The target is a bacterial protein annotated as a ribosomal protein L7Ae/L30e/S12e/Gadd45 domain-containing protein, and the sequence shown may be one domain of it. Proteins of the L7Ae family are best known for binding RNA. All the structures and binding outcomes described here come from computation, and none has been measured in a laboratory.

Target sequence: MEEFLIEDIDVGIKPLLGFALKSRNLVLGFNKLFFQREKDVGIIMVSTSLQLGSLKKIKKKFTNTDSVLYLYNGELGSLVNRPEIMVLGVKKSNFISGIKKYIKINGEV

The surface in play is built mostly from helices. The target's P15, L16, F19 and F95 give it a greasy centre, with Y102 alongside. Around that lie the positive charges of K22, R24 and K101, and the polar N25 and N94 sit in loops.

The binder is a 79-residue miniprotein that meets this surface with two helices. Helix 1 carries R19 through F41, and helix 2 carries V60 through E74. This starting design is the first reference:

Starting binder: SSNLSPPARARLAELDRQRQEVVVEGAVVYDIYHDRLEALFAAGDEEGIERAVRGMERDVAALERQLDKIDAKEAEVRQ

Folding the sequences together gives this model.
């Protein structure tokens, strides 16, 4: 599983994640993500404020997958208007490439 | 639920397929608007940015109405 620190997020990520949620392609929260089949998840986003034990469990579950892990040093829940959310997943779908375009990681122009 | 008849399960599977078609359209819409917004930000075109955001919101709302119709049909099947 590839892991990246988010440097910046472009405008439009909120309506994109909202559409993903409404189309049943977004998973909110640690418990719901942890019970997904590993192969069904394409993106995992985690707040850097998440307890280390929870982060270690996520990494262990998805370690042998083609999922991408994004670490976000901001208010992850604000992206989906649910302030307590510290973990979300995006199911494998046509959204994966689109969501990645709105996320800038270290070393990208 | 697990109690659904085979015809009802087939209808739910078709509704899921229709939902994925809307997802494909949405991904294309977002891809187009991302490219436009990047160019408009680079140009400092504030009016263009506002128009693009409103256009994106309008196009997404139309797709969300399609999802609402699919969800209503699913609710009817599950009655």
């Amino acid at each position: 599983m590839e892991e990246f620190l988010i440097e910046d997020i472009d405008v439009g990520i909120k309506p994109l994640l909202g559409f993903a949620l409404k189309s049943r392609n977004l998973v909110l929260g640690f418990n719901k993500l942890f019970f997904q089949r590993e192969k069904d998840v394409g993106i995992i986003m985690v707040s850097t404020s998440l307890q280390l034990g929870s982060l270690k469990k996520i990494k262990k579950k998805f370690t042998n997958t083609d999922s991408v892990l994004y670490l976000y040093n901001g208010e992850l829940g604000s992206l989906v208007n649910r302030p307590e959310i510290m973990v979300l997943g995006v199911k494998k779908s046509n959204f994966i490439s689109g969501i990645k375009k709105y996320i800038k990681i270290n070393g990208e122009v | 639920s697990s109690n659904l008849s085979p015809p009802a399960r087939a209808r739910l599977a078709e509704l899921d397929r229709q939902r994925q078609e809307v997802v494909v359209e949405g991904a294309v819409v977002y891809d187009i608007y991302h490219d436009r917004l990047e160019a408009l930000f680079a140009a400092g075109d504030e009016e263009g940015i506002e128009r693009a955001v409103r256009g994106m919101e309008r196009d997404v709302a139309a797709l969300e109405r399609q999802l609402d119709k699919i969800d209503a049909k699913e609710a009817e099947v599950r009655q």

## Candidate 1: R19, A27 and L63

Three swaps arrive together: R19->Y, A27->T and L63->Y. In the reference, R19 on helix 1 lies against the target's S23 and R24, with its positive charge close to R24's. A27 rests on the target's N94, and L63 on helix 2 covers the target's F19. This variant is predicted to engage the target less strongly than the reference does. The model doesn't settle on a placement for the new side chains, so no contacts explain the loss. One possibility is that the added bulk fits poorly. The reference stays.

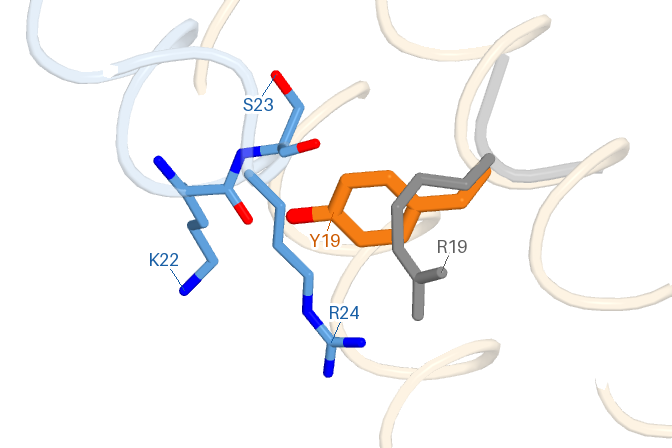
R19->Y near the target's K22, S23 and R24, laid onto the earlier design's pose, with the old side chain gray, the new one orange and the target's residues blue. Only one of the repeated predictions is pictured each time, with dashes for its possible hydrogen bonds; the text counts only contacts that most of the models share.

## Candidate 2: V23, M56 and D71

The swaps are V23->D, M56->Y and D71->Y. V23 sits on the target's F95, M56 makes only light contact with G12, P15 and Y102, and D71 forms a salt bridge with the target's R24. Introducing the three swaps into the binder is predicted to lower its affinity for the target. No reliable new contacts can be read. The likely trouble is charge: D23 would put a negative group beside a greasy phenylalanine, while Y71 gives up the one facing R24. The reference is unchanged.

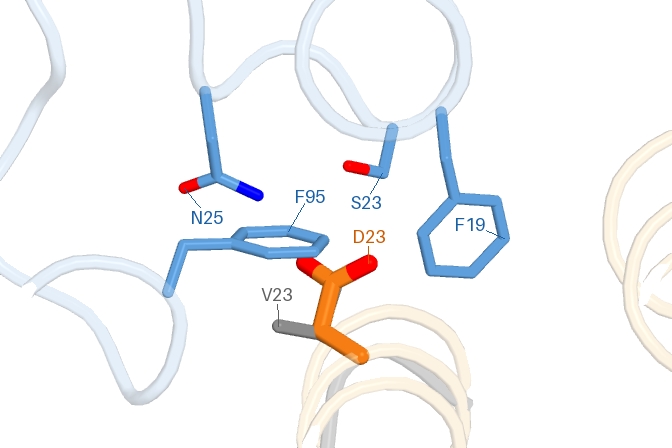
V23->D beside the target's F19, S23, N25 and F95, laid onto the earlier design's pose.

## Candidate 3: E64

Here a single swap, E64->Y, tests helix 2 where E64 lies along the target's F19. The predicted outcome of E64->Y for engagement of the target is a loss. An aromatic ring near F19 sounds attractive, but the model gives no dependable position for Y64, so the contacts don't say why it falls short. E64 stays in the reference.

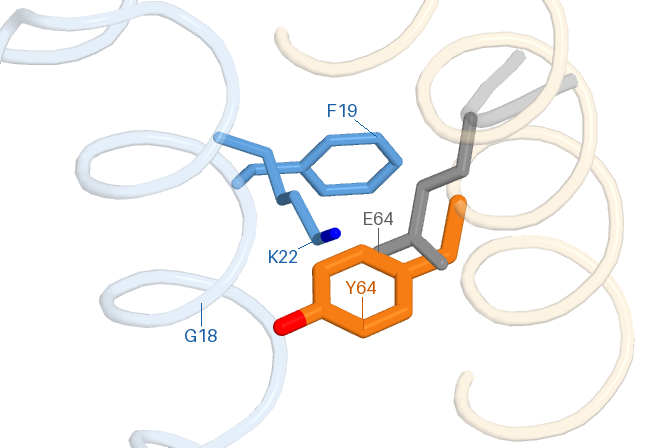
E64->Y facing the target's G18, F19 and K22.

## Candidate 4: H34

Let's talk about H34->R, again a lone swap. On helix 1, H34's side chain hydrogen-bonds to the backbone of the target's K101 and rests against K101 and Y102. The swap is predicted to hurt binding to the target. R34 has no trustworthy placement in this model. A plausible cause is repulsion, since arginine brings a full positive charge towards K101. H34 remains.

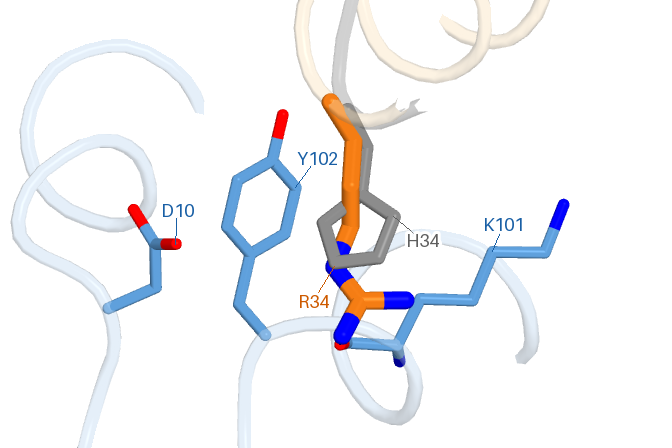
H34->R near the target's D10, K101 and Y102.

## Candidate 5: D31, Y33 and E38

D31->Y, Y33->L and E38->Q are all on helix 1. D31 makes a salt bridge with the target's K101, Y33 only grazes Y102, and E38 has no lasting contact with the target. D31->Y, Y33->L and E38->Q vs. the reference, in predicted binding: advantage to the reference. The new contacts can't be resolved. The clearest suspect is D31, because tyrosine can't replace its negative charge opposite K101, but the three swaps aren't separated. None is kept.

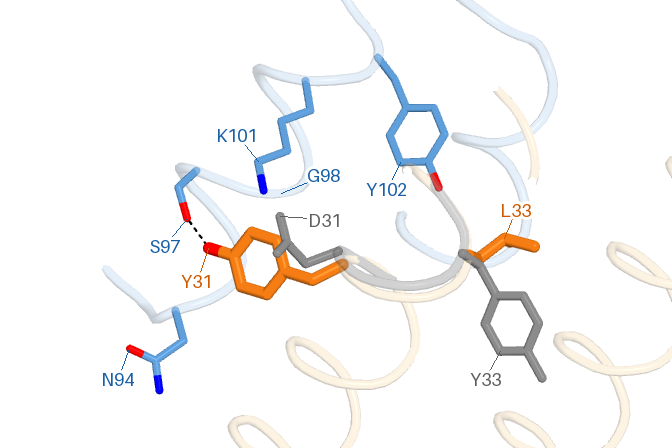
D31->Y and Y33->L around the target's N94, S97, G98, K101 and Y102.

## Candidate 6: R19, V23 and E38

This candidate combines R19->K, V23->F and E38->V. R19 touches the target's S23 and R24, V23 touches F95, and E38 touches nothing steadily. For this variant, binding to the target probably deteriorates. The swaps look gentle on paper, with charge kept at 19 and greasiness kept at 23, yet the model finds no firm arrangement for them. Phenylalanine may simply be too large for V23's place, though the contacts can't confirm it. The reference stands.

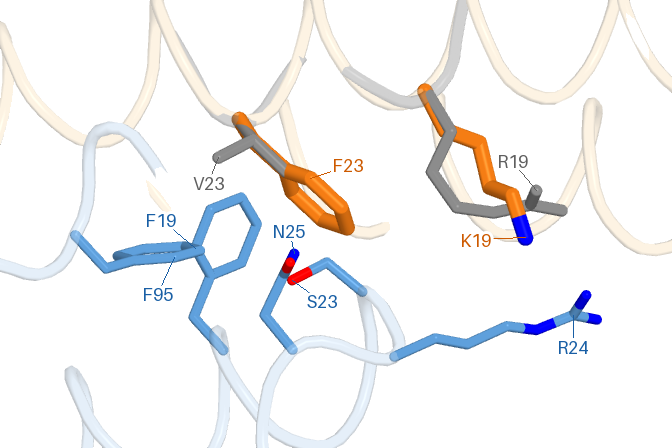
V23->F and R19->K near the target's F19, S23, R24, N25 and F95, laid onto the earlier design's pose.

## Candidate 7: R19 and H34

The pair is R19->E and H34->Y. R19 sits by the target's S23 and R24, and H34 holds the backbone of K101 while leaning on K101 and Y102. The variant is predicted to engage the target less strongly than the reference does. This is instructive, because E19 would offer R24 an opposite charge in place of a like one. That apparent advantage doesn't rescue the pair, and with no settled pose the reason stays open. Both original residues remain.

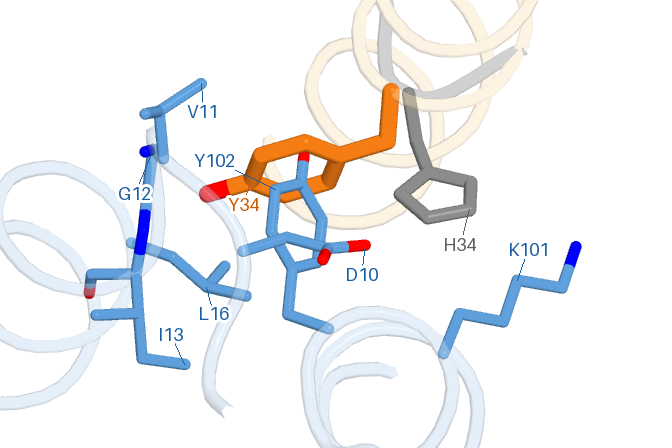
H34->Y among the target's D10, V11, G12, I13, L16, K101 and Y102, laid onto the earlier design's pose.

## Candidate 8: L37, E38 and D68

The swaps are L37->Q, E38->D and D68->E. L37 brushes the target's V11, E38 has no steady partner, and D68 on helix 2 forms a salt bridge with the target's K22. Introducing these swaps is predicted to lower the binder's affinity for the target. Their new contacts are unclear. Glutamate keeps the charge of D68 but is longer, and glutamine is more polar than leucine, so either could contribute. The reference is kept.

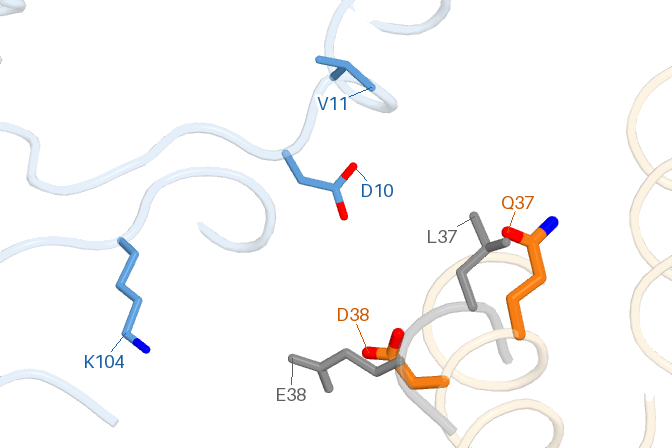
L37->Q and E38->D near the target's D10, V11 and K104.

## Candidate 9: Y30

Y30->F removes one hydroxyl group from the middle of helix 1. Y30's side chain hydrogen-bonds to the backbone of the target's P15 and L16, its ring lies on P15, L16 and F19, and its own backbone bonds to Y102. The predicted outcome of Y30->F for engagement of the target is a large improvement. F30 gives up the side-chain hydrogen bonds but keeps the ring contacts and the backbone bond. Elsewhere, Q20 gains a hydrogen bond to the target's N94, and H34's backbone gains one to Y102. The likely reason is that a fully nonpolar ring suits this greasy patch better. F30 joins the reference.

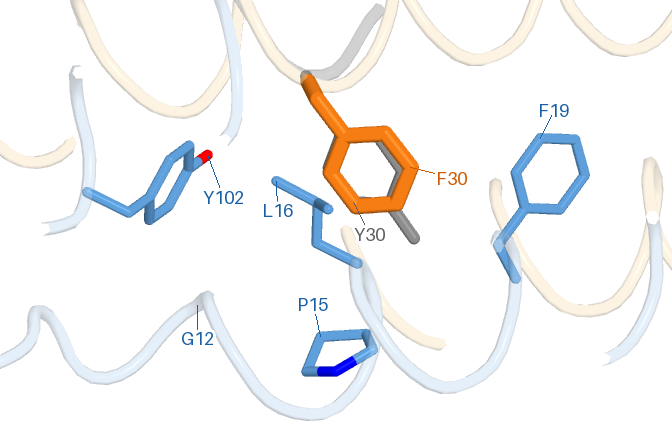
Y30->F against the target's G12, P15, L16, F19 and Y102.

## Candidate 10: H34, M56 and E64

Let's talk about H34->R, M56->R and E64->Y, now made alongside F30. H34 holds K101's backbone and touches K101 and Y102, M56 lies against the target's G12, P15 and Y102, and E64 covers F19 and K22. Together, the swaps are predicted to help binding to the target. R34 keeps the side-chain bond to K101's backbone and the contact with K101 and Y102. R56 retreats to a faint touch on P15, while Y64 bonds to the backbone of G18 and F19 and still covers F19 and K22. Several contacts vanish, including Q20's bond to N94 and V22's hold on F19. Y64's new bonds may help, but the gain can't be assigned to one swap. H34->R and E64->Y each lost alone when residue 30 was tyrosine, so background may matter. All three are carried forward.

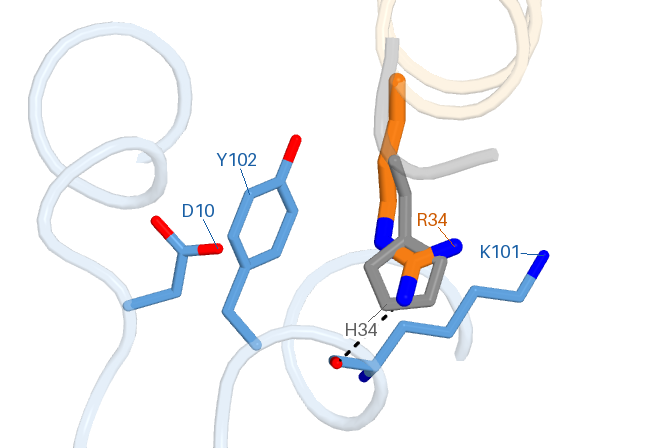
H34->R near the target's D10, K101 and Y102.

## Candidate 11: R19 and L67

R19->K and L67->M are both conservative. R19 touches the target's R24 despite the like charge, and L67 on helix 2 covers F19, K22 and S23. R19->K and L67->M vs. the reference, in predicted binding: a large advantage to the reference. The pose is lost, so there are no new contacts to compare. Methionine is as greasy as leucine but differently shaped, which may matter at 67. Neither swap is kept.

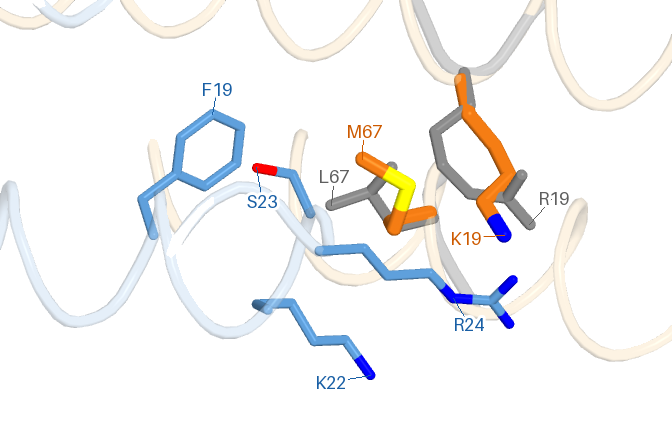
L67->M and R19->K near the target's F19, K22, S23 and R24, laid onto the earlier design's pose.

## Candidate 12: Y64 and D71

Y64->E restores the starting residue, and D71->E lengthens an acid. Y64 bonds to the backbone of the target's G18 and F19 and covers F19 and K22, while D71 pairs with R24. For this variant, binding to the target probably persists about unchanged. E64 still covers F19 and K22 without the backbone bonds, and E71 has only a slight touch on R24. Glutamate's charge near K22 may offset what tyrosine offered. With no clear gain, the reference keeps Y64 and D71.

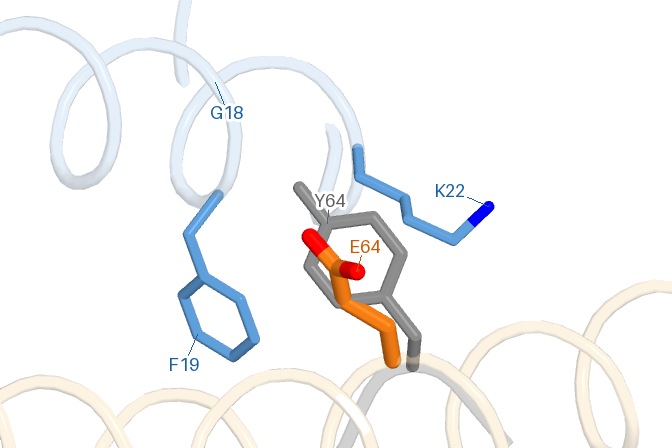
Y64->E facing the target's G18, F19 and K22.

## Candidate 13: R19, R34 and R56

Three arginines become uncharged: R19->L, R34->Q and R56->M. R19 lies on the target's R24, R34 bonds to K101's backbone and touches K101 and Y102, and R56 scarcely meets P15. The variant is predicted to engage the target far less strongly than the reference does. No stable contacts emerge. Removing positive charge beside R24 and K101 might be expected to help, so simple charge counting doesn't explain this result. All three arginines stay.

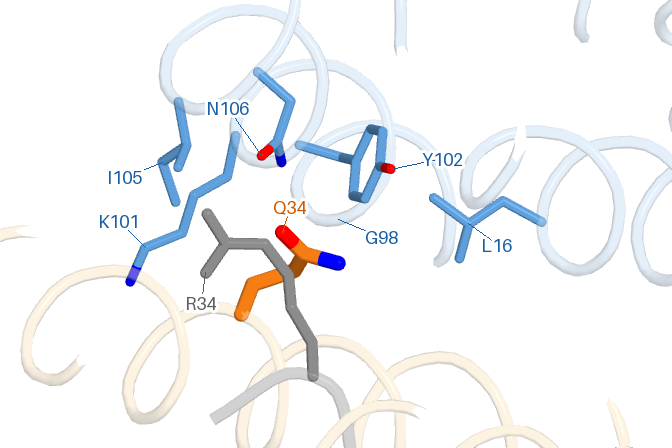
R34->Q among the target's L16, G98, K101, Y102, I105 and N106.

## Candidate 14: V23, Y64 and L67

The swaps are V23->T, Y64->E and L67->S. V23 covers the target's F95, Y64 bonds to the backbone of G18 and F19 and covers F19 and K22, and L67 covers F19, K22 and S23. Introducing them is predicted to lower the binder's affinity for the target by a wide margin. The modelled interface no longer holds together. V23->T and L67->S both trade greasy surface for polar groups, a likely cost here. The reference is unchanged.

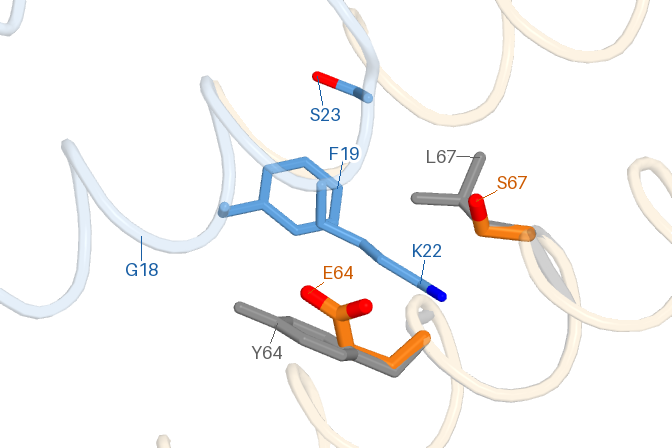
Y64->E and L67->S near the target's G18, F19, K22 and S23, laid onto the earlier design's pose.

## Candidate 15: F30 and D68

F30->L swaps an aromatic ring for a smaller greasy side chain, and D68->E lengthens an acid. F30 rests on the target's P15, L16 and F19, and D68 pairs with K22. The predicted outcome of the two swaps for engagement of the target is a large loss. L30 still reaches the same three residues, but E68 has no steady contact. V60 and V23 gain contacts, while R19, A27 and Y64 each lose one. The missing K22 salt bridge is a reasonable suspect, as is the lost ring. F30 and D68 stay.

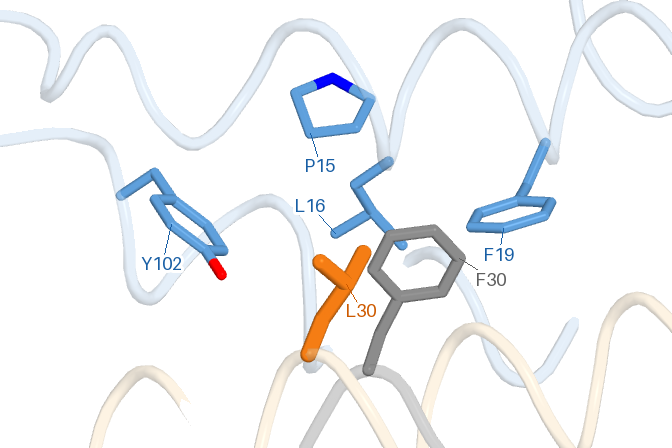
F30->L against the target's P15, L16, F19 and Y102.

## Candidate 16: V23 and Y64

Let's talk about V23->M and Y64->W. V23 sits on the target's F95, while Y64 bonds to the backbone of G18 and F19 and covers F19 and K22. The pair is predicted to hurt binding to the target badly. Neither new side chain has a readable position. Both are larger than what they replace, so crowding is possible but unproven. The reference holds.

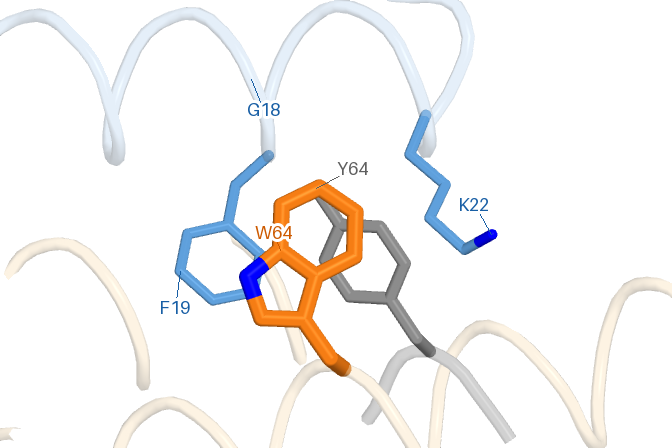
Y64->W facing the target's G18, F19 and K22.

## Candidate 17: L63 and L67

L63->R and L67->I change two neighbouring contacts on helix 2. L63 covers the target's F19, and L67 covers F19, K22 and S23. L63->R and L67->I vs. the reference, in predicted binding: a large advantage to the reference. R63 still reaches F19, but I67 keeps only K22, and R19 loses R24. Less greasy cover over F19 probably accounts for part of the loss. Both leucines remain.

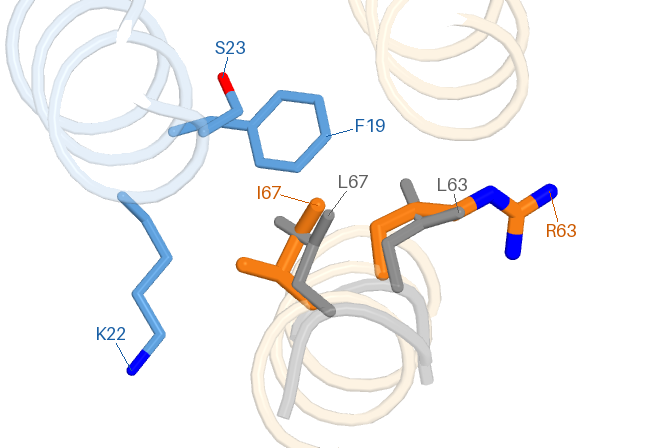
L67->I and L63->R near the target's F19, K22 and S23.

## Candidate 18: G26 and Y64

G26->A adds one methyl group on helix 1, and Y64->E again brings back the starting glutamate. G26 has a marginal contact with the target's F19, and Y64 bonds to the backbone of G18 and F19 and covers F19 and K22. For this variant, binding to the target probably improves. A26 now rests on F19 and F95, and E64 keeps F19 and K22. Q20 regains its bond to N94 and A27 reaches F95, while R19 loses its contact with R24 and R34's charge sits close to K101's. Alanine's small nonpolar addition plausibly suits the two phenylalanines, though the swaps aren't tested apart. Both are carried forward.

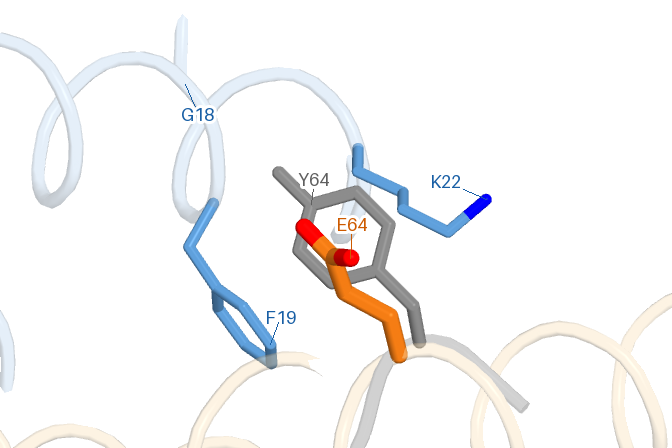
Y64->E facing the target's G18, F19 and K22.

## The overall best

Candidate 18 is the best design overall, predicted to bind far more strongly than the starting one. It differs from the start by G26->A, Y30->F, H34->R and M56->R, with E64 back in place.

Final binder: SSNLSPPARARLAELDRQRQEVVVEAAVVFDIYRDRLEALFAAGDEEGIERAVRGRERDVAALERQLDKIDAKEAEVRQ

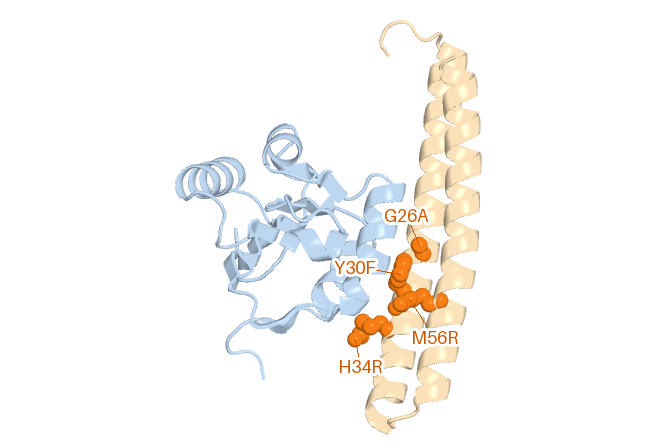
The whole final complex, with the target pale blue, the binder pale orange and the side chains that differ from the start as orange spheres.

## What this target wants from a binder

The predictions favor a greasy core over the target's P15, L16, F19 and F95. Phenylalanine at 30 has the clearest support, because Y30->F was tested alone. Leucine there did far worse, though alongside D68->E. Small nonpolar residues appear to suit 26 and 27, valine suits 23, and leucine suits 63 and 67. Every replacement tried at 23, 63 and 67 lost, but always in company.

Around that core, the predictions favor acids facing the target's positive charges: D68 towards K22, and D71 and E74 towards R24. Aspartate looks safer than glutamate at 68, while 71 may tolerate either. At 64, glutamate and tyrosine come out close in the later designs, and tryptophan did worse in combination.

Some positions resist simple rules. R19 sits near the like-charged R24, yet every combination replacing it lost. R34 is favored only in the later background, and R56 was never tested alone. The main things to avoid are polar or oversized side chains against the phenylalanines and the loss of acids beside K22 and R24.